# Design review: a nanobody against polyhydroxyalkanoic acid synthase

This site mixes oily and charged chemistry. Exposed phenylalanines, leucines and a proline lie among arginines and lysines, so a binder has to cover nonpolar surface while leaving the charges paired or in water. The target is polyhydroxyalkanoic acid synthase from Myxococcia, possibly just one domain of it, and the binder is a 126-residue nanobody. All structures and changes in binding described here are computed, and none has been confirmed by measurement.

Target sequence: MRHSIAHDLTPDMAQKTARAACDHYTTRFAKYEARIVWRDVSNADISFSAKGLRITGKVAVLAQNLVVDIDIPFLLRPFQGRAVDIVQRELNKWIAKAKSGEIV

Starting binder: QVQLQESGGGLVAAGGSLRLSCAASGNTSNIKLTGWYRQAPGKERELVASITNSGVTAYADSVKGRFTISRDNAKNTVYLAMASLKPEDTAVYYCAAIVIDSDDDLTWLLDLKRYWGQGTQVTVSS

Predicted starting complex, target first:
Amino acid sequence: MRHSIAHDLTPDMAQKTARAACDHYTTRFAKYEARIVWRDVSNADISFSAKGLRITGKVAVLAQNLVVDIDIPFLLRPFQGRAVDIVQRELNKWIAKAKSGEIV
Amino acid sequence: QVQLQESGGGLVAAGGSLRLSCAASGNTSNIKLTGWYRQAPGKERELVASITNSGVTAYADSVKGRFTISRDNAKNTVYLAMASLKPEDTAVYYCAAIVIDSDDDLTWLLDLKRYWGQGTQVTVSS
């Protein structure tokens, strides 16, 4: 499942925003063994576990988009629509935080 | 606290049809998805079809067009209609219920429980 949302942030602010979001969710999802490995300033690999399911994905910070690409396990594919809605809402929340000056 | 009872397995000739049933009892109100898995000798258990409580279905590529999953909410029963059966479909078939009882919007998919039936043998002869 690949989802992209447009942003009008500067490149520096987009990178800071993605970093802040990833750090937040790594802490919040610690009991699911959430892990983020940044390959460079714009690209990260993410992973977490849910009751024997290993879920992996990628985050990319592009000039005009934030991209989240999650490898949805076959078992969870029927829920992909809800997962997309949640990801979109969370990405919009972080972009709004950046625009309001909440990202340092 | 979900019990599952499979039925309908047996021996069938290649090209034949069979219908499996999975009756659920106990605390069934939080079942969000029911799936049929199969395990052939020496192989890992694989999901072949699933259906959500709202009727959204999914199929493994190996069974698309031949298998149909359906549900009868009044009976708390999920069915797997298997047509055009092949010897490769020979396996123990297991019903599984996925329960999600979390109210957390962000973690509800991550906090699931899986309950299994005892399995039913399907044997397809050539």

Numbering is sequential along each chain, with no antibody scheme applied. In the starting model, the binder's CDR1, CDR2 and nearby framework cover target F74, L75, P78 and F79, while CDR3 reaches target R28, F29, Y32, F48, A50, K51, R82, R89 and E90. Each step changes the binder and is compared with the parent, the best design up to that point.

Step 1. Flag on L33→G/V56→Y/L110→M: predicted affinity loss. In the parent, L33 of CDR1 lies against target P78 and F79, V56 of CDR2 against target P78, and L110 of CDR3 against target Y32, F48 and A50. The variant has no reliable pose. Glycine removes nonpolar cover and tyrosine adds bulk, but the changes cannot be judged separately. The parent stays.

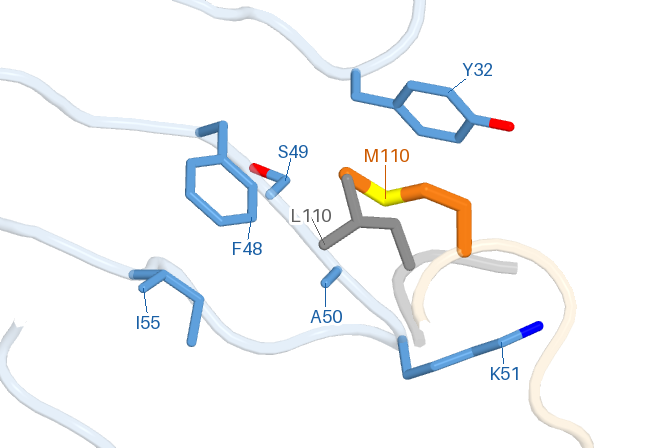
L110→M near target Y32, F48, A50 and K51, with the old side chain gray, the new one orange and target residues blue. Only one of the repeated predictions is pictured each time, with dashes for its possible hydrogen bonds; the text follows the consensus of the predictions, so the two can differ.

Step 2. Introduced into the binder, L33→Y/D104→P/L110→P gives a predicted affinity that is severely compromised. Proline cannot replace the salt bridge from binder D104 to target R28, and two prolines restrict the CDR3 backbone. Tyrosine may also crowd target P78 and F79. With no dependable model of the complex, these remain inferences.

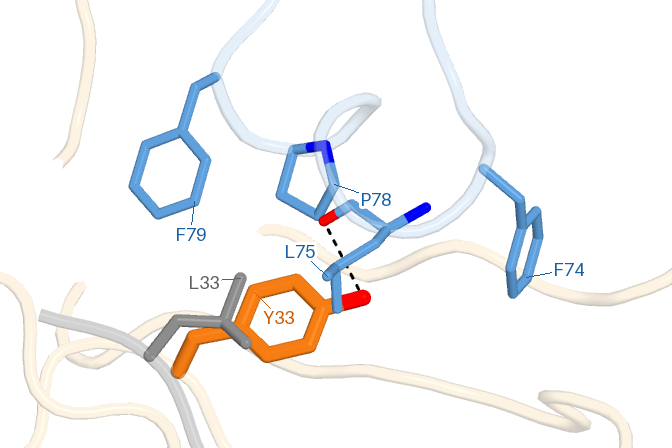
L33→Y near target F74, L75, P78 and F79.

Step 3. Relative to the parent, T52→N/S102→W/L110→G makes the nanobody a better predicted binder, and it becomes the new parent. In CDR2, N52 keeps threonine's contacts with target P78 and F79 and adds a hydrogen bond to the P78 backbone. In CDR3, W102 grazes target F79, where serine had no steady contact. G110 gives up leucine's packing and only skims target Y32, A50 and K51, possibly letting the loop resettle. Binder A58 gains target R77 and P78, binder D103 pairs with target K31, and binder I98 leaves target L75. The gain belongs to the set as a whole.

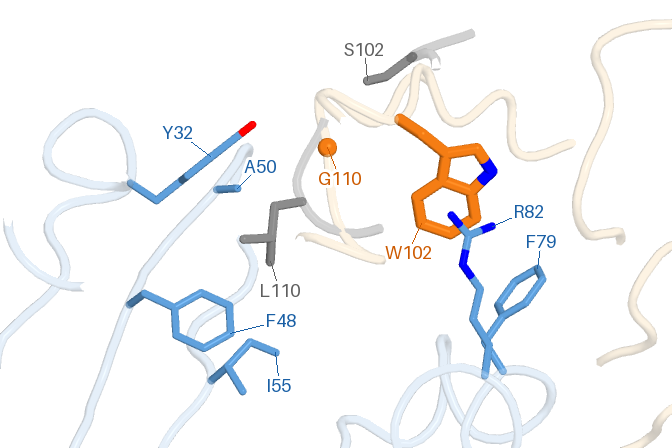
L110→G and S102→W with target Y32, F48, A50, I55, F79 and R82.

Step 4. Once T107→I is introduced, the binder is predicted to be neither tighter nor weaker. This CDR3 residue moves from target F29 to target F79 and R82. Nonpolar contacts appear elsewhere, including binder W108 with target I55, but binder D103 and D104 lose their salt bridges to target K31 and R28. The exchange seems to cancel out, and T107 stays.

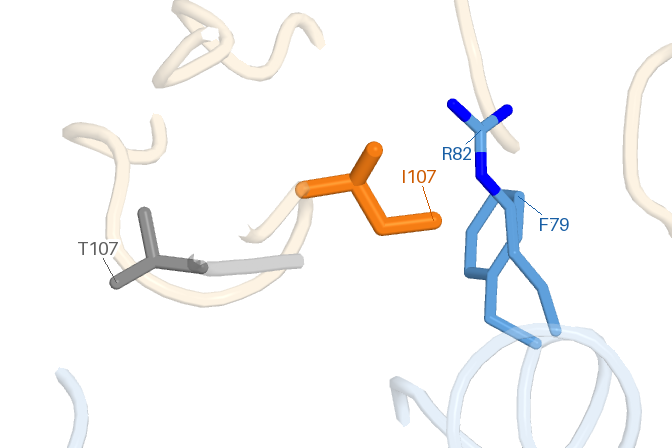
T107→I near target F79 and R82, with the old binder overlaid on the new pose.

Step 5. Flag on A58→G/L106→D/W108→F: large predicted affinity loss. The parent's A58 touches target F74, R77 and P78, its L106 meets target R28, F29 and E90, and its W108 sits among target I72, L76, F79, R82 and A83. Every change removes nonpolar surface, and aspartate could put a negative charge beside target E90. No credible pose is available to distinguish these causes.

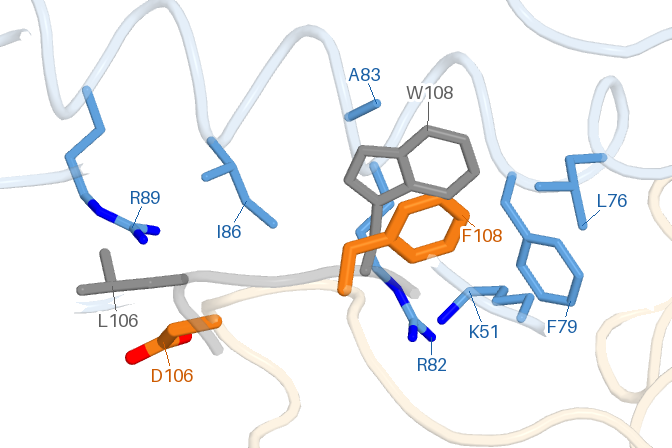
W108→F and L106→D with target K51, L76, F79, R82, A83, I86 and R89.

Step 6. Introduced into the binder, Y59→H/W108→F/L109→F gives an improved predicted affinity, and all three changes carry forward. In CDR3, F109 keeps leucine's contacts with target I55 and L76 and extends to A50. F108 retains target L76, F79 and A83 but releases I72 and R82. H59 of CDR2 only brushes target F74, as tyrosine did, and binder D111 loses contact with target K51. Two medium-sized rings may share this nonpolar surface better than tryptophan and leucine do, though no change is isolated. W108→F is evidently acceptable in this company, which casts suspicion on its partners in step 5.

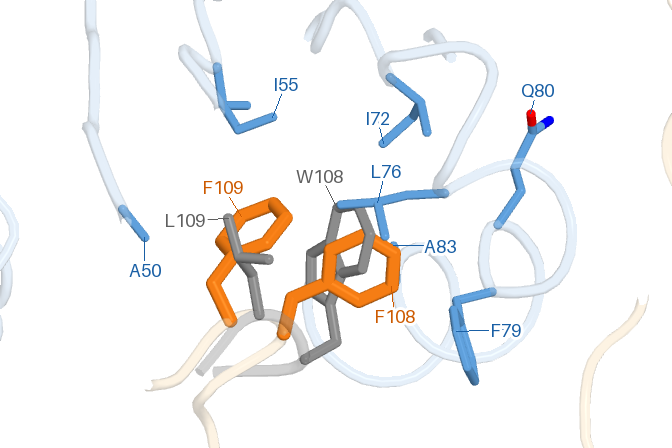
W108→F and L109→F with target A50, I55, I72, L76, F79 and A83.

Step 7. Relative to the parent, I100→V makes the nanobody a poorer predicted binder. Isoleucine at this CDR3 position just reaches target F79, whereas valine, one carbon shorter, has no steady contact. Binder W102 also loses target R82, which suggests that I100 helps position the loop.

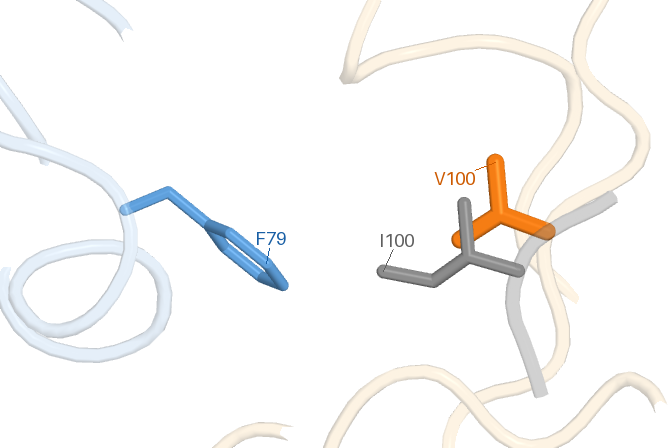
I100→V beside target F79.

Step 8. Once K32→H/S50→A/N52→L is introduced, the binder is expected to be much weaker. The parent's K32 in CDR1 lightly touches target F79, and its S50 in CDR2 skims target F74, L75 and P78. The variant cannot be placed with confidence. The clearest chemical cost is at binder position 52, where a leucine side chain cannot hydrogen-bond to the backbone of target P78.

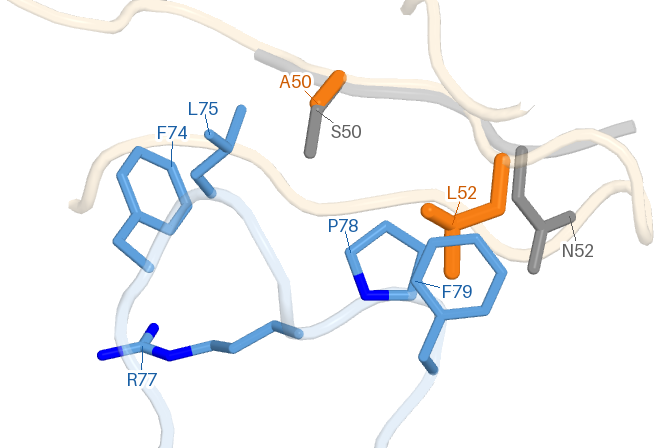
N52→L and S50→A near target F74, L75, R77, P78 and F79, with the variant overlaid on the earlier pose.

Step 9. Flag on K32→F/F109→W/L112→Q: large predicted affinity loss. Tryptophan may be too big for the space that binder F109 occupies by target A50, I55 and L76. Glutamine puts a polar amide where L112 of CDR3 meets target L53. The pose is too uncertain to test either idea, or to show what binder F32 does near target F79.

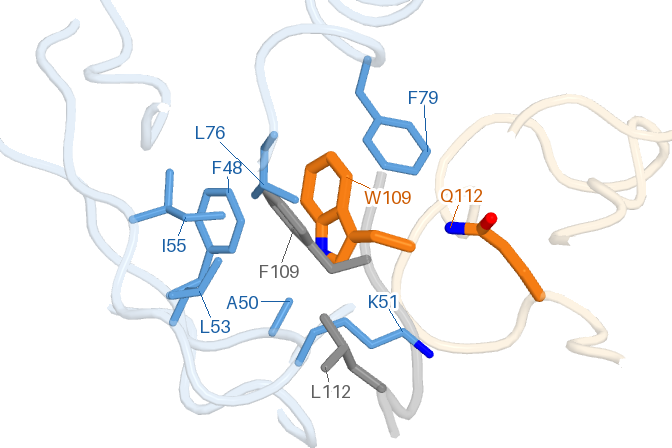
F109→W and L112→Q with target A50, K51, L53, I55, L76 and F79.

Step 10. Introduced into the binder, N52→L/W102→S/F109→I gives a sharply reduced predicted affinity. No trustworthy pose emerges. The changes remove the amide that bonds to target P78, the indole lying against target F79 and R82, and the ring beside target A50, I55 and L76. Any of these losses could contribute.

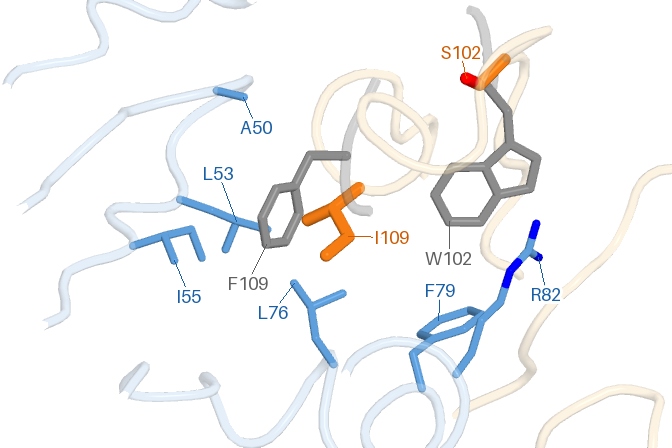
F109→I and W102→S with target A50, L53, I55, L76, F79 and R82.

Step 11. Relative to the parent, L33→R/D104→V/D105→Y makes the nanobody a far poorer predicted binder. Both CDR3 aspartates form salt bridges with target R28 in the parent, and neither replacement can. Arginine also brings a charge to where leucine covers target L75, P78 and F79. The model leaves the binder's placement unresolved, so the effects cannot be separated.

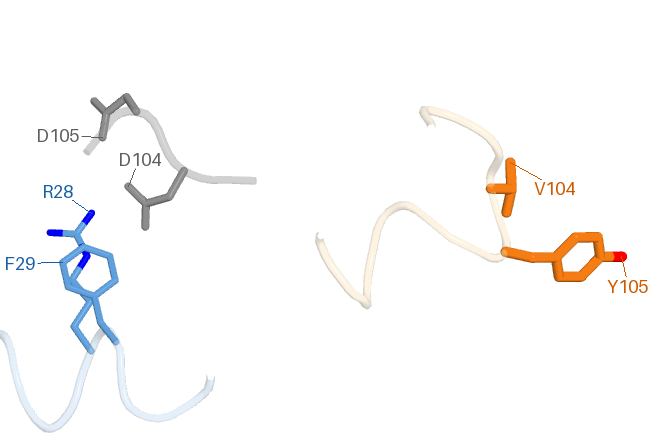
D104→V and D105→Y near target R28 and F29, with the variant overlaid on the earlier pose.

Step 12. Once V56→W is introduced, the binder is predicted to be weaker. Both side chains rest against target P78, so the large ring gains no new partner. The contacts do not explain the loss.

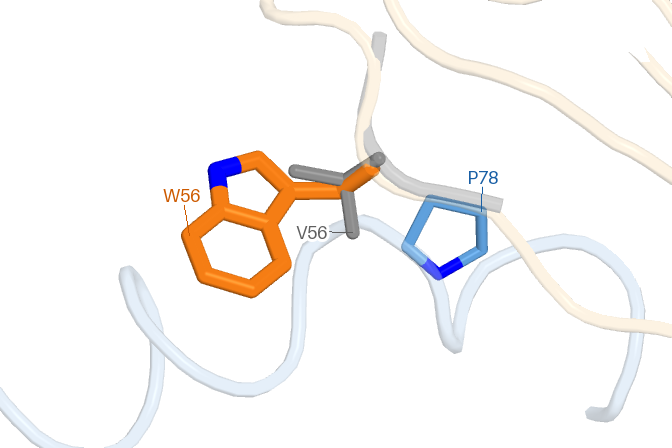
V56→W beside target P78.

Step 13. Flag on L33→I/L106→V/G110→K: predicted affinity loss. Binder I33 keeps target L75 and F79 but misses P78. Binder V106 keeps target R28 and F29, exchanging Y25 and E90 for Y32. Binder K110, like glycine, makes only glancing contacts. Despite some new contacts elsewhere, binder F108 loses target L76 and A83, and binder D104 loses its bridge to target R28. Poorer packing is a plausible cause, but it cannot be assigned to one change.

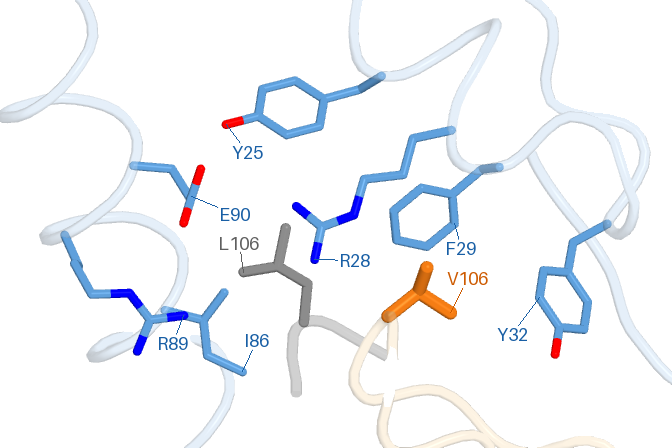
L106→V with target Y25, R28, F29, Y32, R89 and E90.

Step 14. Introduced into the binder alone, L33→R gives a predicted affinity that is badly compromised, and no convincing pose. Target L75, P78 and F79 offer leucine a nonpolar seat with no acid to pair with an arginine, so the cost probably comes from forcing a long, charged side chain into it. This change could account for step 11 by itself, leaving the value of the aspartates open.

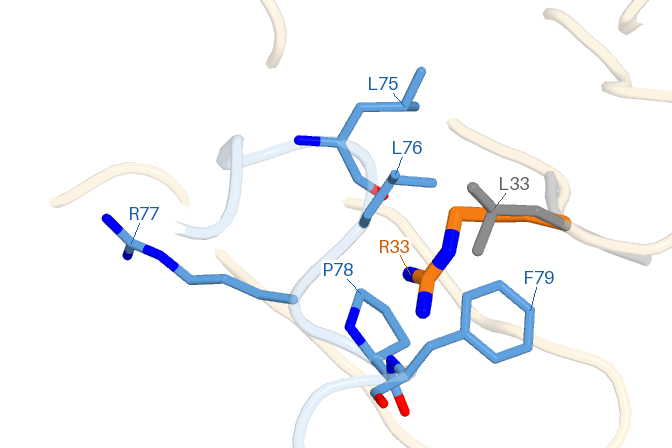
L33→R near target L75, P78 and F79, with the variant overlaid on the earlier pose.

Step 15. Relative to the parent, F109→D makes the nanobody a poorer predicted binder. Aspartate abandons target A50, I55 and L76 for a salt bridge with target K31. Binder D103 loses its bonds to target K31 and Y32, and binder D104 its bridge to target R28. Binder F108 picks up target A50, but the rearrangement apparently fails to repay the lost ring.

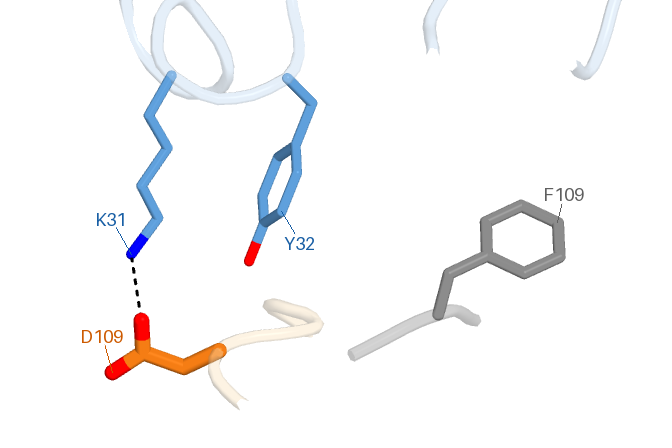
F109→D with target K31 and Y32, with the old binder overlaid on the new pose.

Step 16. Once N52→T is introduced, the binder is expected to be weaker. The restored threonine still meets target P78 and F79, but the hydrogen bond to the P78 backbone disappears, and binder A58 slips off target F74. This isolates a benefit of asparagine, probably from the reach of its amide, and agrees with the losses in both steps containing N52→L.

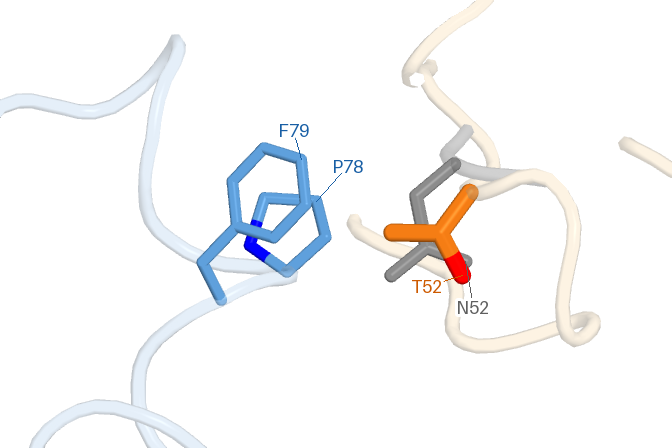
N52→T beside target P78 and F79.

Step 17. Flag on L112→I: predicted affinity gain, and the variant becomes the parent. Isoleucine keeps target L53, adds target L75 and forms a main-chain hydrogen bond with target K51. Its β-branch may favor the extended backbone that such a bond suits. The backbones of binder D103 and D104 and target R82 also enter the account of the gain, as both aspartates make new backbone hydrogen bonds with that arginine. D103 meanwhile lets go of target K31 and Y32, and D104 loses its bridge to target R28, so those pairings look negotiable.

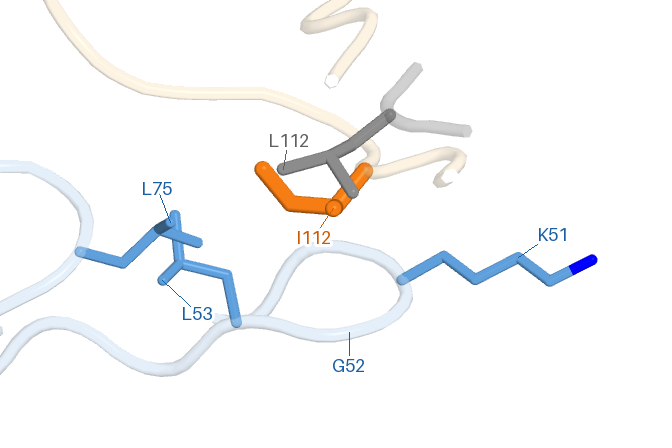
L112→I with target K51, G52, L53 and L75.

Step 18. Introduced into the binder, I112→A gives a greatly reduced predicted affinity. Alanine touches target K51 but reaches neither L53 nor L75, and the main-chain bond to K51 is gone. Binder D103 and D104 also lose their backbone bonds with target R82, while a few new contacts appear elsewhere in CDR3. The larger side chain appears to anchor this end of the loop and hold its backbone in place.

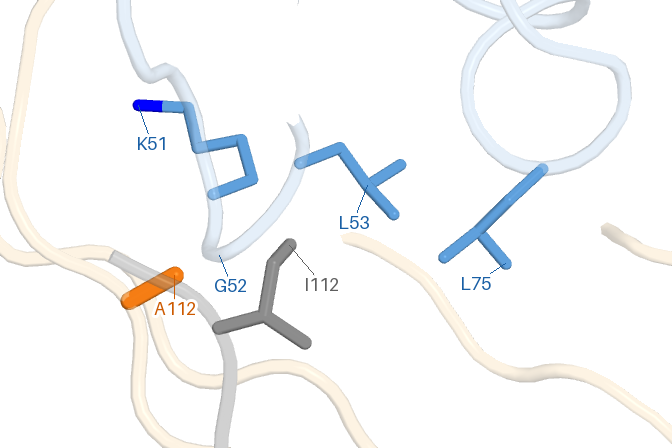
I112→A with target K51, G52, L53 and L75.

The best design overall is that of step 17, which carries T52→N/Y59→H/S102→W/W108→F/L109→F/L110→G/L112→I. It is predicted to bind far better than the starting nanobody, and its interface is modelled with confidence.

Final binder: QVQLQESGGGLVAAGGSLRLSCAASGNTSNIKLTGWYRQAPGKERELVASINNSGVTAHADSVKGRFTISRDNAKNTVYLAMASLKPEDTAVYYCAAIVIDWDDDLTFFGDIKRYWGQGTQVTVSS

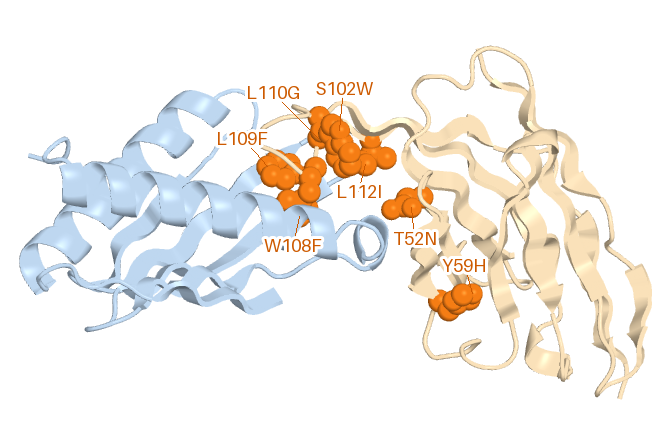
The final complex, with the target pale blue, the binder pale orange and the side chains that differ from the start shown as orange spheres.

The predictions favor a binder that covers this target's nonpolar surface with closely fitted side chains and hydrogen-bonds to its exposed backbone. Around target L75, P78 and F79, that means leucine at binder position 33, valine at 56, isoleucine at 100 and an asparagine at 52 that reaches the P78 backbone. In CDR3, it means a ring at 109, which finally lies against target Y32, F48 and I55, and isoleucine at 112, which spans target L53 and L75 while its backbone pairs with K51. Single changes support each of these choices.

The evidence is less direct for binder F108 among target I55, I70, I72, L76, R82 and A83, for binder L106 by target F29, and for binder W102, G110 and H59, because all were varied only in combination. The acidic stretch of CDR3 suits the nearby target arginines, but its partners shift, and no single salt bridge is shown to be essential. The predictions argue against charge at binder positions 33 and 109, against trimming 100 or 112, against giving up the amide at 52, and against tryptophan's bulk at 56.